The target is dihydrolipoamide dehydrogenase from Aerococcaceae.

Target sequence: MKRRKNKYPVHLQPKTWYGLDPKFFQPYRKYVNREKPGICGTYVSAALLHSVIRLDRDYELDMDKLIQALRPLVDGRHFYPGTYYWDLVGGLNELLETDGHYRARWHWLSDPIVLKMLNDERPLPVIVGGLKPLGNHYGNHWLLAYRYGYNAEGKLFYRCYDNHGRIHAVVAASQTLPAVWLERI

Starting minibinder sequence: RRFGFGSPEYRRRLRRRLERFKRRRGGSRVAELQAFVDELERNYDPDDPESGDILDDAEEELEKLRRQ

Structure prediction before any mutation:
Amino acid sequence: MKRRKNKYPVHLQPKTWYGLDPKFFQPYRKYVNREKPGICGTYVSAALLHSVIRLDRDYELDMDKLIQALRPLVDGRHFYPGTYYWDLVGGLNELLETDGHYRARWHWLSDPIVLKMLNDERPLPVIVGGLKPLGNHYGNHWLLAYRYGYNAEGKLFYRCYDNHGRIHAVVAASQTLPAVWLERI
Amino acid sequence: RRFGFGSPEYRRRLRRRLERFKRRRGGSRVAELQAFVDELERNYDPDDPESGDILDDAEEELEKLRRQ
Repeated sequence: MKRRKNKYPVHLQPKTWYGLDPKFFQPYRKYVNREKPGICGTYVSAALLHSVIRLDRDYELDMDKLIQALRPLVDGRHFYPGTYYWDLVGGLNELLETDGHYRARWHWLSDPIVLKMLNDERPLPVIVGGLKPLGNHYGNHWLLAYRYGYNAEGKLFYRCYDNHGRIHAVVAASQTLPAVWLERI
Repeated sequence: RRFGFGSPEYRRRLRRRLERFKRRRGGSRVAELQAFVDELERNYDPDDPESGDILDDAEEELEKLRRQ
């Protein structure tokens, strides 16, 4: 039981990245949220769903149509600026209702979810919420984490798609709080 | 102590190397920039988010070169 908190393999090398291959995320470079700050939730939700379907089914959804479908569900039906985890989960689940193979979920802490999903036999990326008050380089921003690594001091970091054409955005796990991901049903 | 990695000097060195690749002419540019990208990926320091920006910039340039 005490080994469970130390279950992350001691053989993991510092400054080494684990998880999904960044080359898989190259196609998302062209999907850049150039709109007002209120729709980064749409882009990250689209990237999550699109990438999960590519990973699990080897099928490419039309990303532009997916963005168009998610925009009113995630960013278009609330009165406040920005996007919160419930907007992501609610919008994804409304779209996923007819599919029946996934359910969008959320958790307060990003790290147990990112590590669980990226160490699975069939790894999947995870949306993480970066927070500016926690020192996040990217401010208050939704990111799609697809890799993780530890520095020499054992601090955990994620490699992310940032919804602005960049796929090597790095954020410390300690500078994020929520996770949103697709659970297989 | 992390000498060179994550430091402003290390980032300036990486930026200078990228700018040299951008200015080069000739048929070896793609292969050399790909090797630089591979080197960046191997040595990418989780402590330094700005190293990710350099890697992104290098991959964008490589993509431009491959599209011609």

All structures and binding changes described here are computational predictions, not experimental observations.

Q: How is the binder mutant P49M/D56Y predicted to fare against the target, compared with the starting sequence?

A: It fares worse. In the starting binder, P49 on helix 3 only grazes target V170. D56, on the same helix, forms salt bridges with target R29 and R166, rests against R166 and H168, and hydrogen-bonds to the backbone of I167 and H168. The mutant cannot be placed reliably on the target. Losing the aspartate is the likelier cause, but this pair does not separate the two mutations. The start remains the parent sequence, the best design so far.

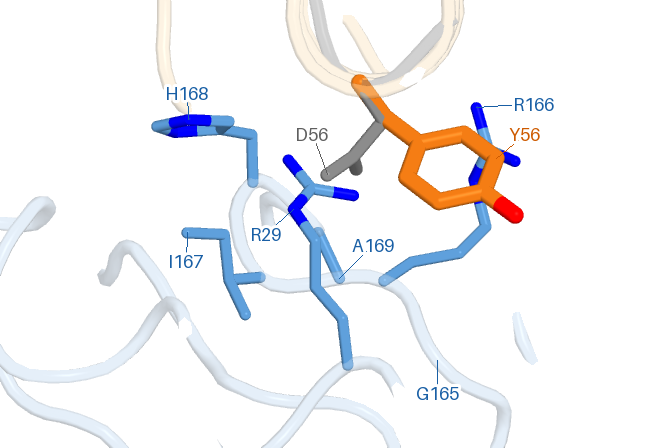
D56Y overlaid on the parent's pose, with the old side chain gray, the new one orange, and target residues including R29, R166 and H168 blue. Throughout, dashed lines are the polar contacts of just the one model drawn; the text follows the consensus of the predictions, so the two can differ.

Q: Would D56E hurt how this binder is expected to stick to the target?

A: Yes, it is predicted to hurt. Glutamate keeps the negative charge, yet no dependable bound arrangement emerges. Its extra methylene may put the carboxylate out of register with the target arginines and backbone that D56 engages, so charge alone appears insufficient. D56 stays.

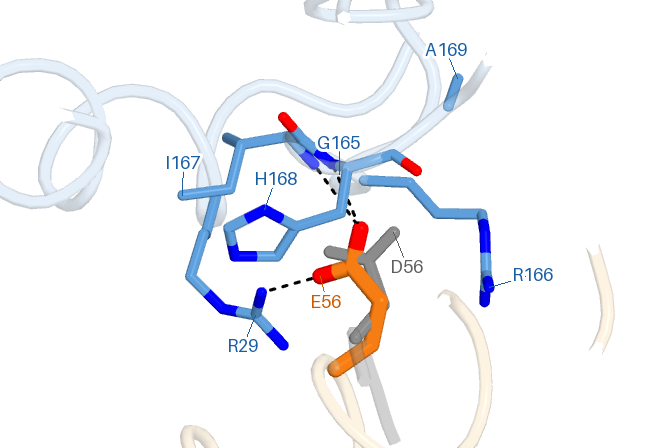
D56E beside target R29 and the stretch from G165 to A169.

Q: After G52P, does the modelled binder bind more or less avidly?

A: Less avidly, it seems. Binder G52, in helix 3, lightly brushes target R166 and H168, whereas the proline mutant has no trustworthy placement. Proline adds bulk and restricts the backbone, either of which could be awkward where the helix passes close to the target. Glycine is retained.

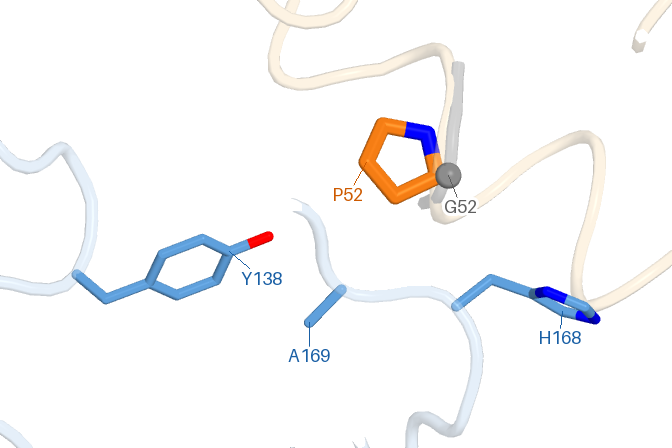
G52P with target Y138, H168 and A169.

Q: Tighter or looser predicted binding after D56Y alone?

A: Looser. This mutation is harmful even without P49M. The mutant's position on the target is uncertain, so its contacts cannot be read, but a large neutral ring is presumably a poor substitute for a small carboxylate that pairs with target R29 and R166. The parent sequence is unchanged.

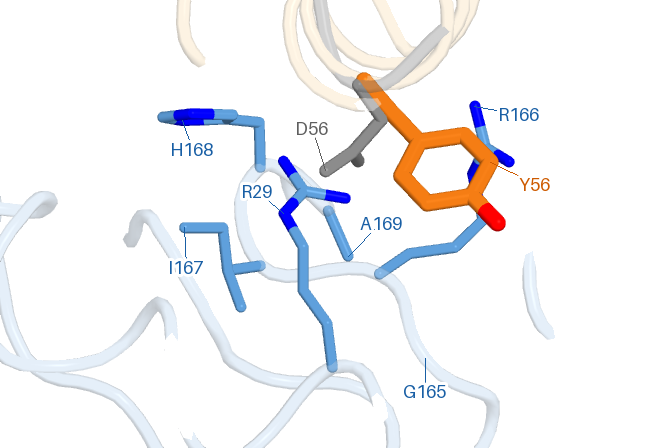
D56Y overlaid on the parent's pose, near target R29, R166, I167 and H168.

Q: I only have budget for mutants predicted to improve binding. Does D45Q qualify?

A: It qualifies; computed binding goes up. D45, in the binder loop between helices 2 and 3, has no lasting target contact, while Q45 lies against target K15. Neighboring binder P46 also gains packing with target G149 and Y150, although binder D53 loses its salt bridge to target R166. The longer, neutral side chain may help the loop settle onto the surface. D45Q joins the parent sequence.

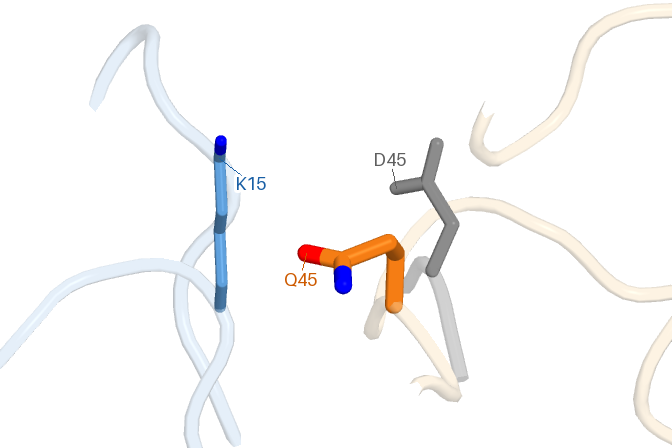
D45Q beside target K15.

Q: How does Q45F/D56Y fare against the target compared with the new parent sequence?

A: It is predicted to fare far worse. It replaces both the glutamine touching target K15 and the aspartate engaging target R29, R166, I167 and H168, and no convincing complex results. D56Y is already harmful alone, so the effect of Q45F remains unknown. Neither is kept.

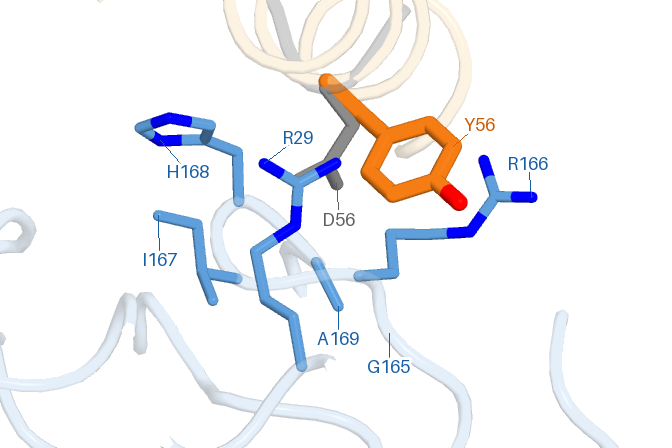
The D56Y mutation of this pair, near target R29, R166 and H168.

Q: Would Y44F hurt the binder's predicted hold on the target?

A: No, it should actually help a great deal. In the binder loop, Y44 sits against target W17, R159 and V170. F44 keeps those contacts, adds packing with target H168 and makes a backbone hydrogen bond to W17. Binder P46 now reaches target T16 too. The mutation removes only a hydroxyl, a group that is costly to bury without a good partner, so the plain ring probably seats more comfortably. Y44F is carried forward with D45Q.

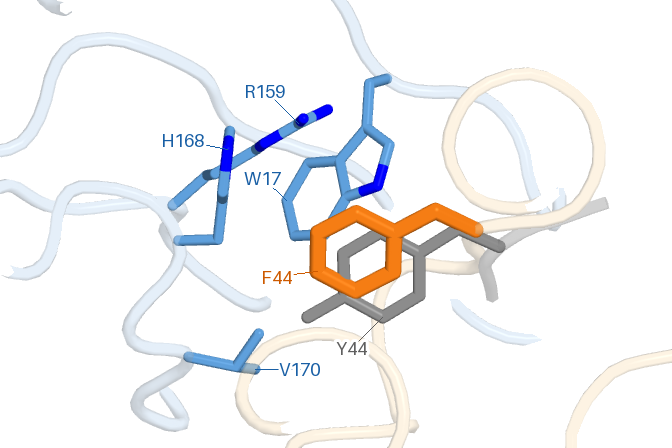
Y44F among target W17, R159, H168 and V170.

Q: After E50K, is the binder expected to bind more or less avidly?

A: Apparently neither; predicted binding looks unchanged. Position 50 is on helix 3, but neither glutamate nor lysine there keeps contact with the target, which probably explains why a charge reversal matters so little. The parent sequence keeps E50.

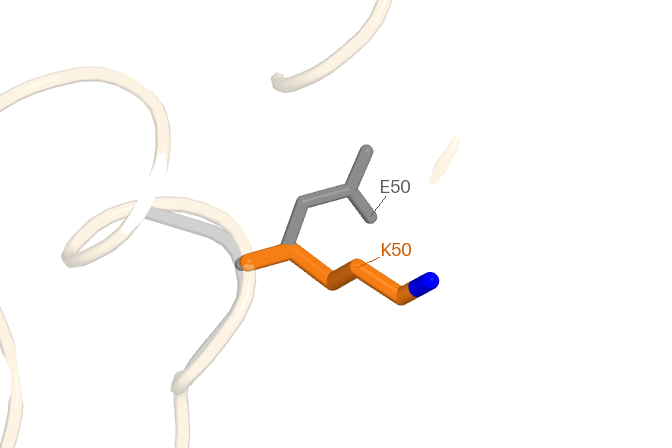
E50K, with no target residue near enough to draw.

Q: Tighter or looser modelled binding after D57T?

A: Neither, really. On helix 3, the salt bridge from D57 to target R166 becomes a hydrogen bond from threonine, and binder D53 loses its backbone hydrogen bond to that arginine. A neutral polar group seems adequate at this position, but with no gain, D57T is set aside.

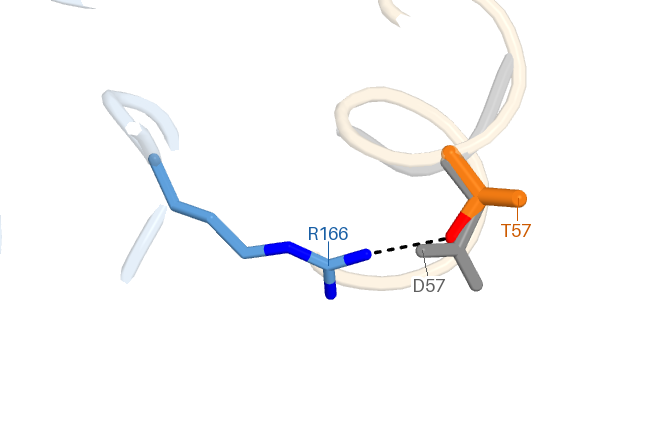
D57T beside target R166.

Q: If only a predicted gain in binding justifies the expense, does P8D qualify?

A: It doesn't; computed binding is flat. Position 8, in helix 1, has no stable target contact with either side chain. Elsewhere, binder D56 gains a backbone hydrogen bond to target R29, while binder E59 stops packing against it. These shifts bring no evident net benefit, and the parent sequence stands.

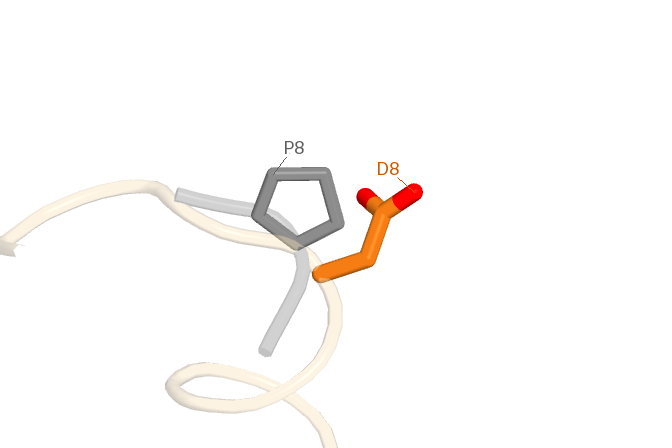
P8D, with no target residue within drawing range.

Q: How does F5R fare against the target compared with the parent sequence?

A: It is predicted to fare about equally. Neither the aromatic ring nor the arginine at this helix 1 position touches the target consistently. A salt bridge appears between binder E60 and target R29 without altering the outcome. F5R is not adopted.

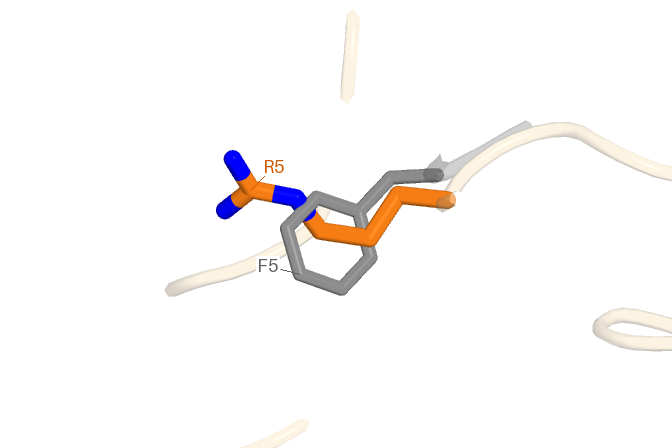
F5R, with no target residue close enough to show.

Q: Would Q45E hurt how the modelled binder sticks?

A: No, likely no real effect. Glutamate leans on target K15 as glutamine does, with no salt bridge despite the opposite charges, and binder P46 loses its contact with target T16. Since glutamine outperforms aspartate and roughly matches glutamate, reach may matter more than charge here. Q45 remains.

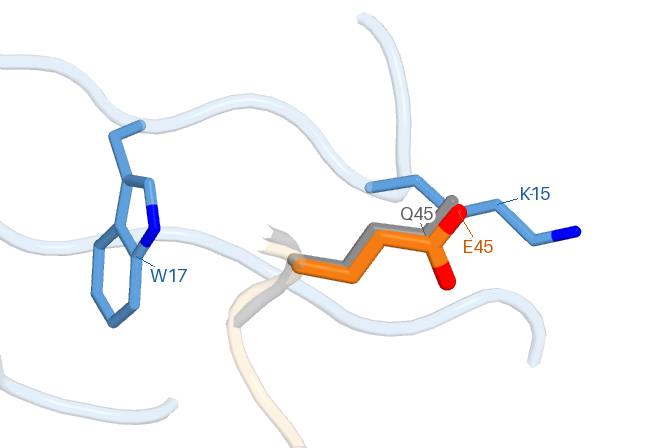
Q45E with target K15 and W17.

Q: After P8D/V37I, is predicted binding more or less avid?

A: Apparently neither. Position 8 in helix 1 and position 37 in helix 2 lack persistent target contacts before and after. Around target R29, binder D56 gains a backbone hydrogen bond, E60 a salt bridge and E63 a packing contact, while E59 loses its packing. Extra contacts need not mean a better design, and neither mutation is retained.

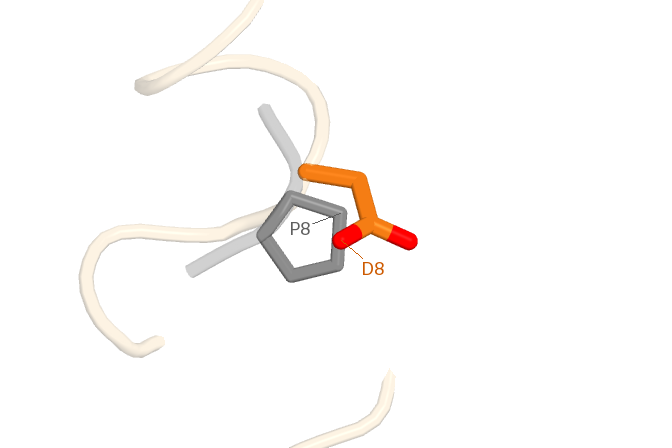
P8D from the P8D/V37I mutant, with no target residue near enough to draw.

Q: Tighter or looser binding after P8D/G27P?

A: Tighter, according to the prediction. Neither position 8 nor loop position 27 has a steady target contact in either sequence, and binder E63 loses a salt bridge to target R29, so the contacts do not explain the gain. P8D alone is neutral, which points to G27P or the combination. Replacing flexible glycine with proline might stiffen the loop, though that is conjecture. Both mutations enter the parent sequence.

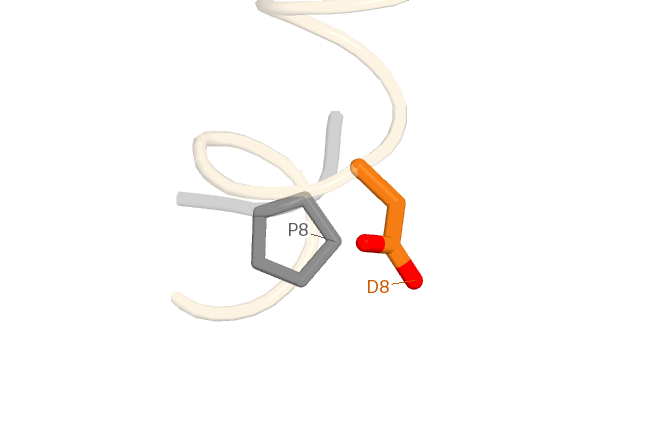
P8D from the P8D/G27P mutant, with no target residue within drawing range.

Q: My budget covers only predicted improvements in binding. Does P49V qualify?

A: It doesn't; modelled binding stays level. In the current parent sequence, P49 on helix 3 nestles against target V170, and valine does the same. Either compact nonpolar side chain seems to serve, and proline is left in place.

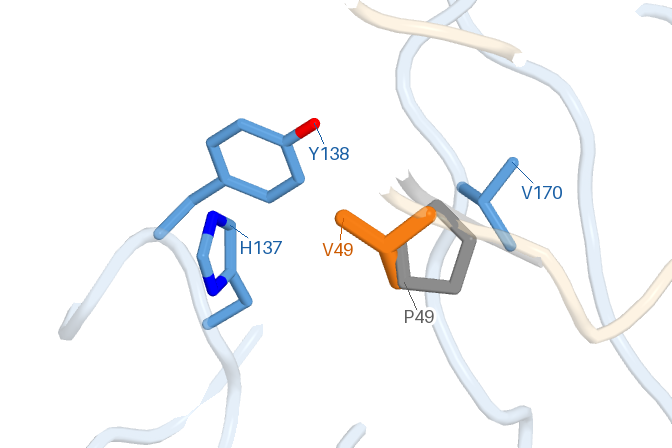
P49V with target H137, Y138 and V170.

Q: Briefly, how does G52T fare against the target compared with the parent sequence?

A: It is predicted to fare far worse. G52 merely skims target H168, whereas threonine presses against it, and binder P46 loses its packing with target T16. The branched side chain may hold helix 3 away from the surface and shift the preceding loop. Together with G52P, this suggests there is little room for a side chain here. G52T is dropped.

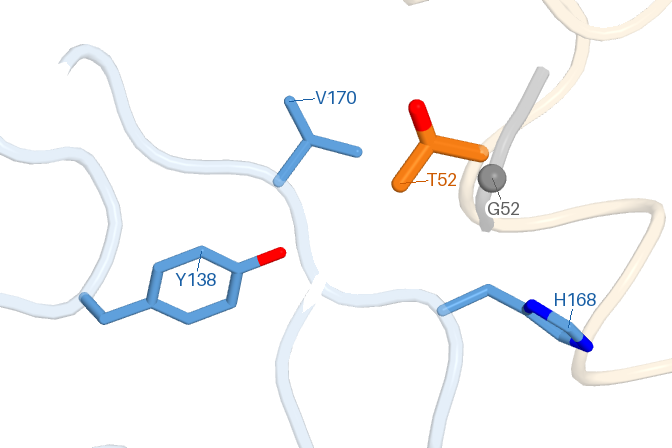
G52T with target Y138, H168 and V170.

The best design overall is P8D/G27P/Y44F/D45Q. It is predicted to bind far better than the start, and its interface is modelled with confidence.

Final sequence: RRFGFGSDEYRRRLRRRLERFKRRRGPSRVAELQAFVDELERNFQPDDPESGDILDDAEEELEKLRRQ

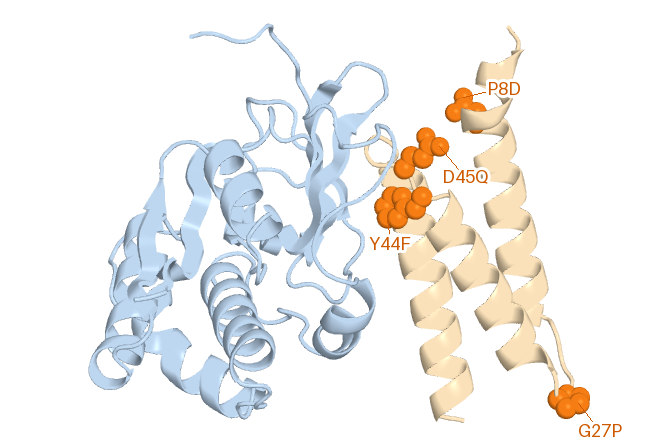
The whole final complex, with the target pale blue, the binder pale orange and the P8D/G27P/Y44F/D45Q side chains as orange spheres.

For this target, the predictions favor a binder with a closely fitting loop followed by an acidic helix. In the loop, they prefer phenylalanine to tyrosine at position 44, against target W17, R159, H168 and V170. Position 45 does well with glutamine or glutamate, both of which reach target K15. Binder P46 lies against target K15, T16, W17, G149, Y150 and F157, binder D47 hydrogen-bonds to target N151, and binder E41 on helix 2 pairs with target R147 and R159, although no mutant tests these three positions.

On helix 3, the predictions favor aspartate at 56, meeting target R29, R166 and the backbone of I167 and H168, and glycine at 52, where space appears scarce. Binder L55, E59 and E60, also untested, add contacts across target Q26, R29, R166 and H168. Position 49 accepts proline or valine, and position 57 aspartate or threonine. Away from the interface, G27P with P8D is favored, while charge changes alone at 5, 8 or 50 do little. The substitutions the predictions warn against are a longer or aromatic side chain at 56, even one that keeps the charge, and proline or threonine in place of the glycine at 52.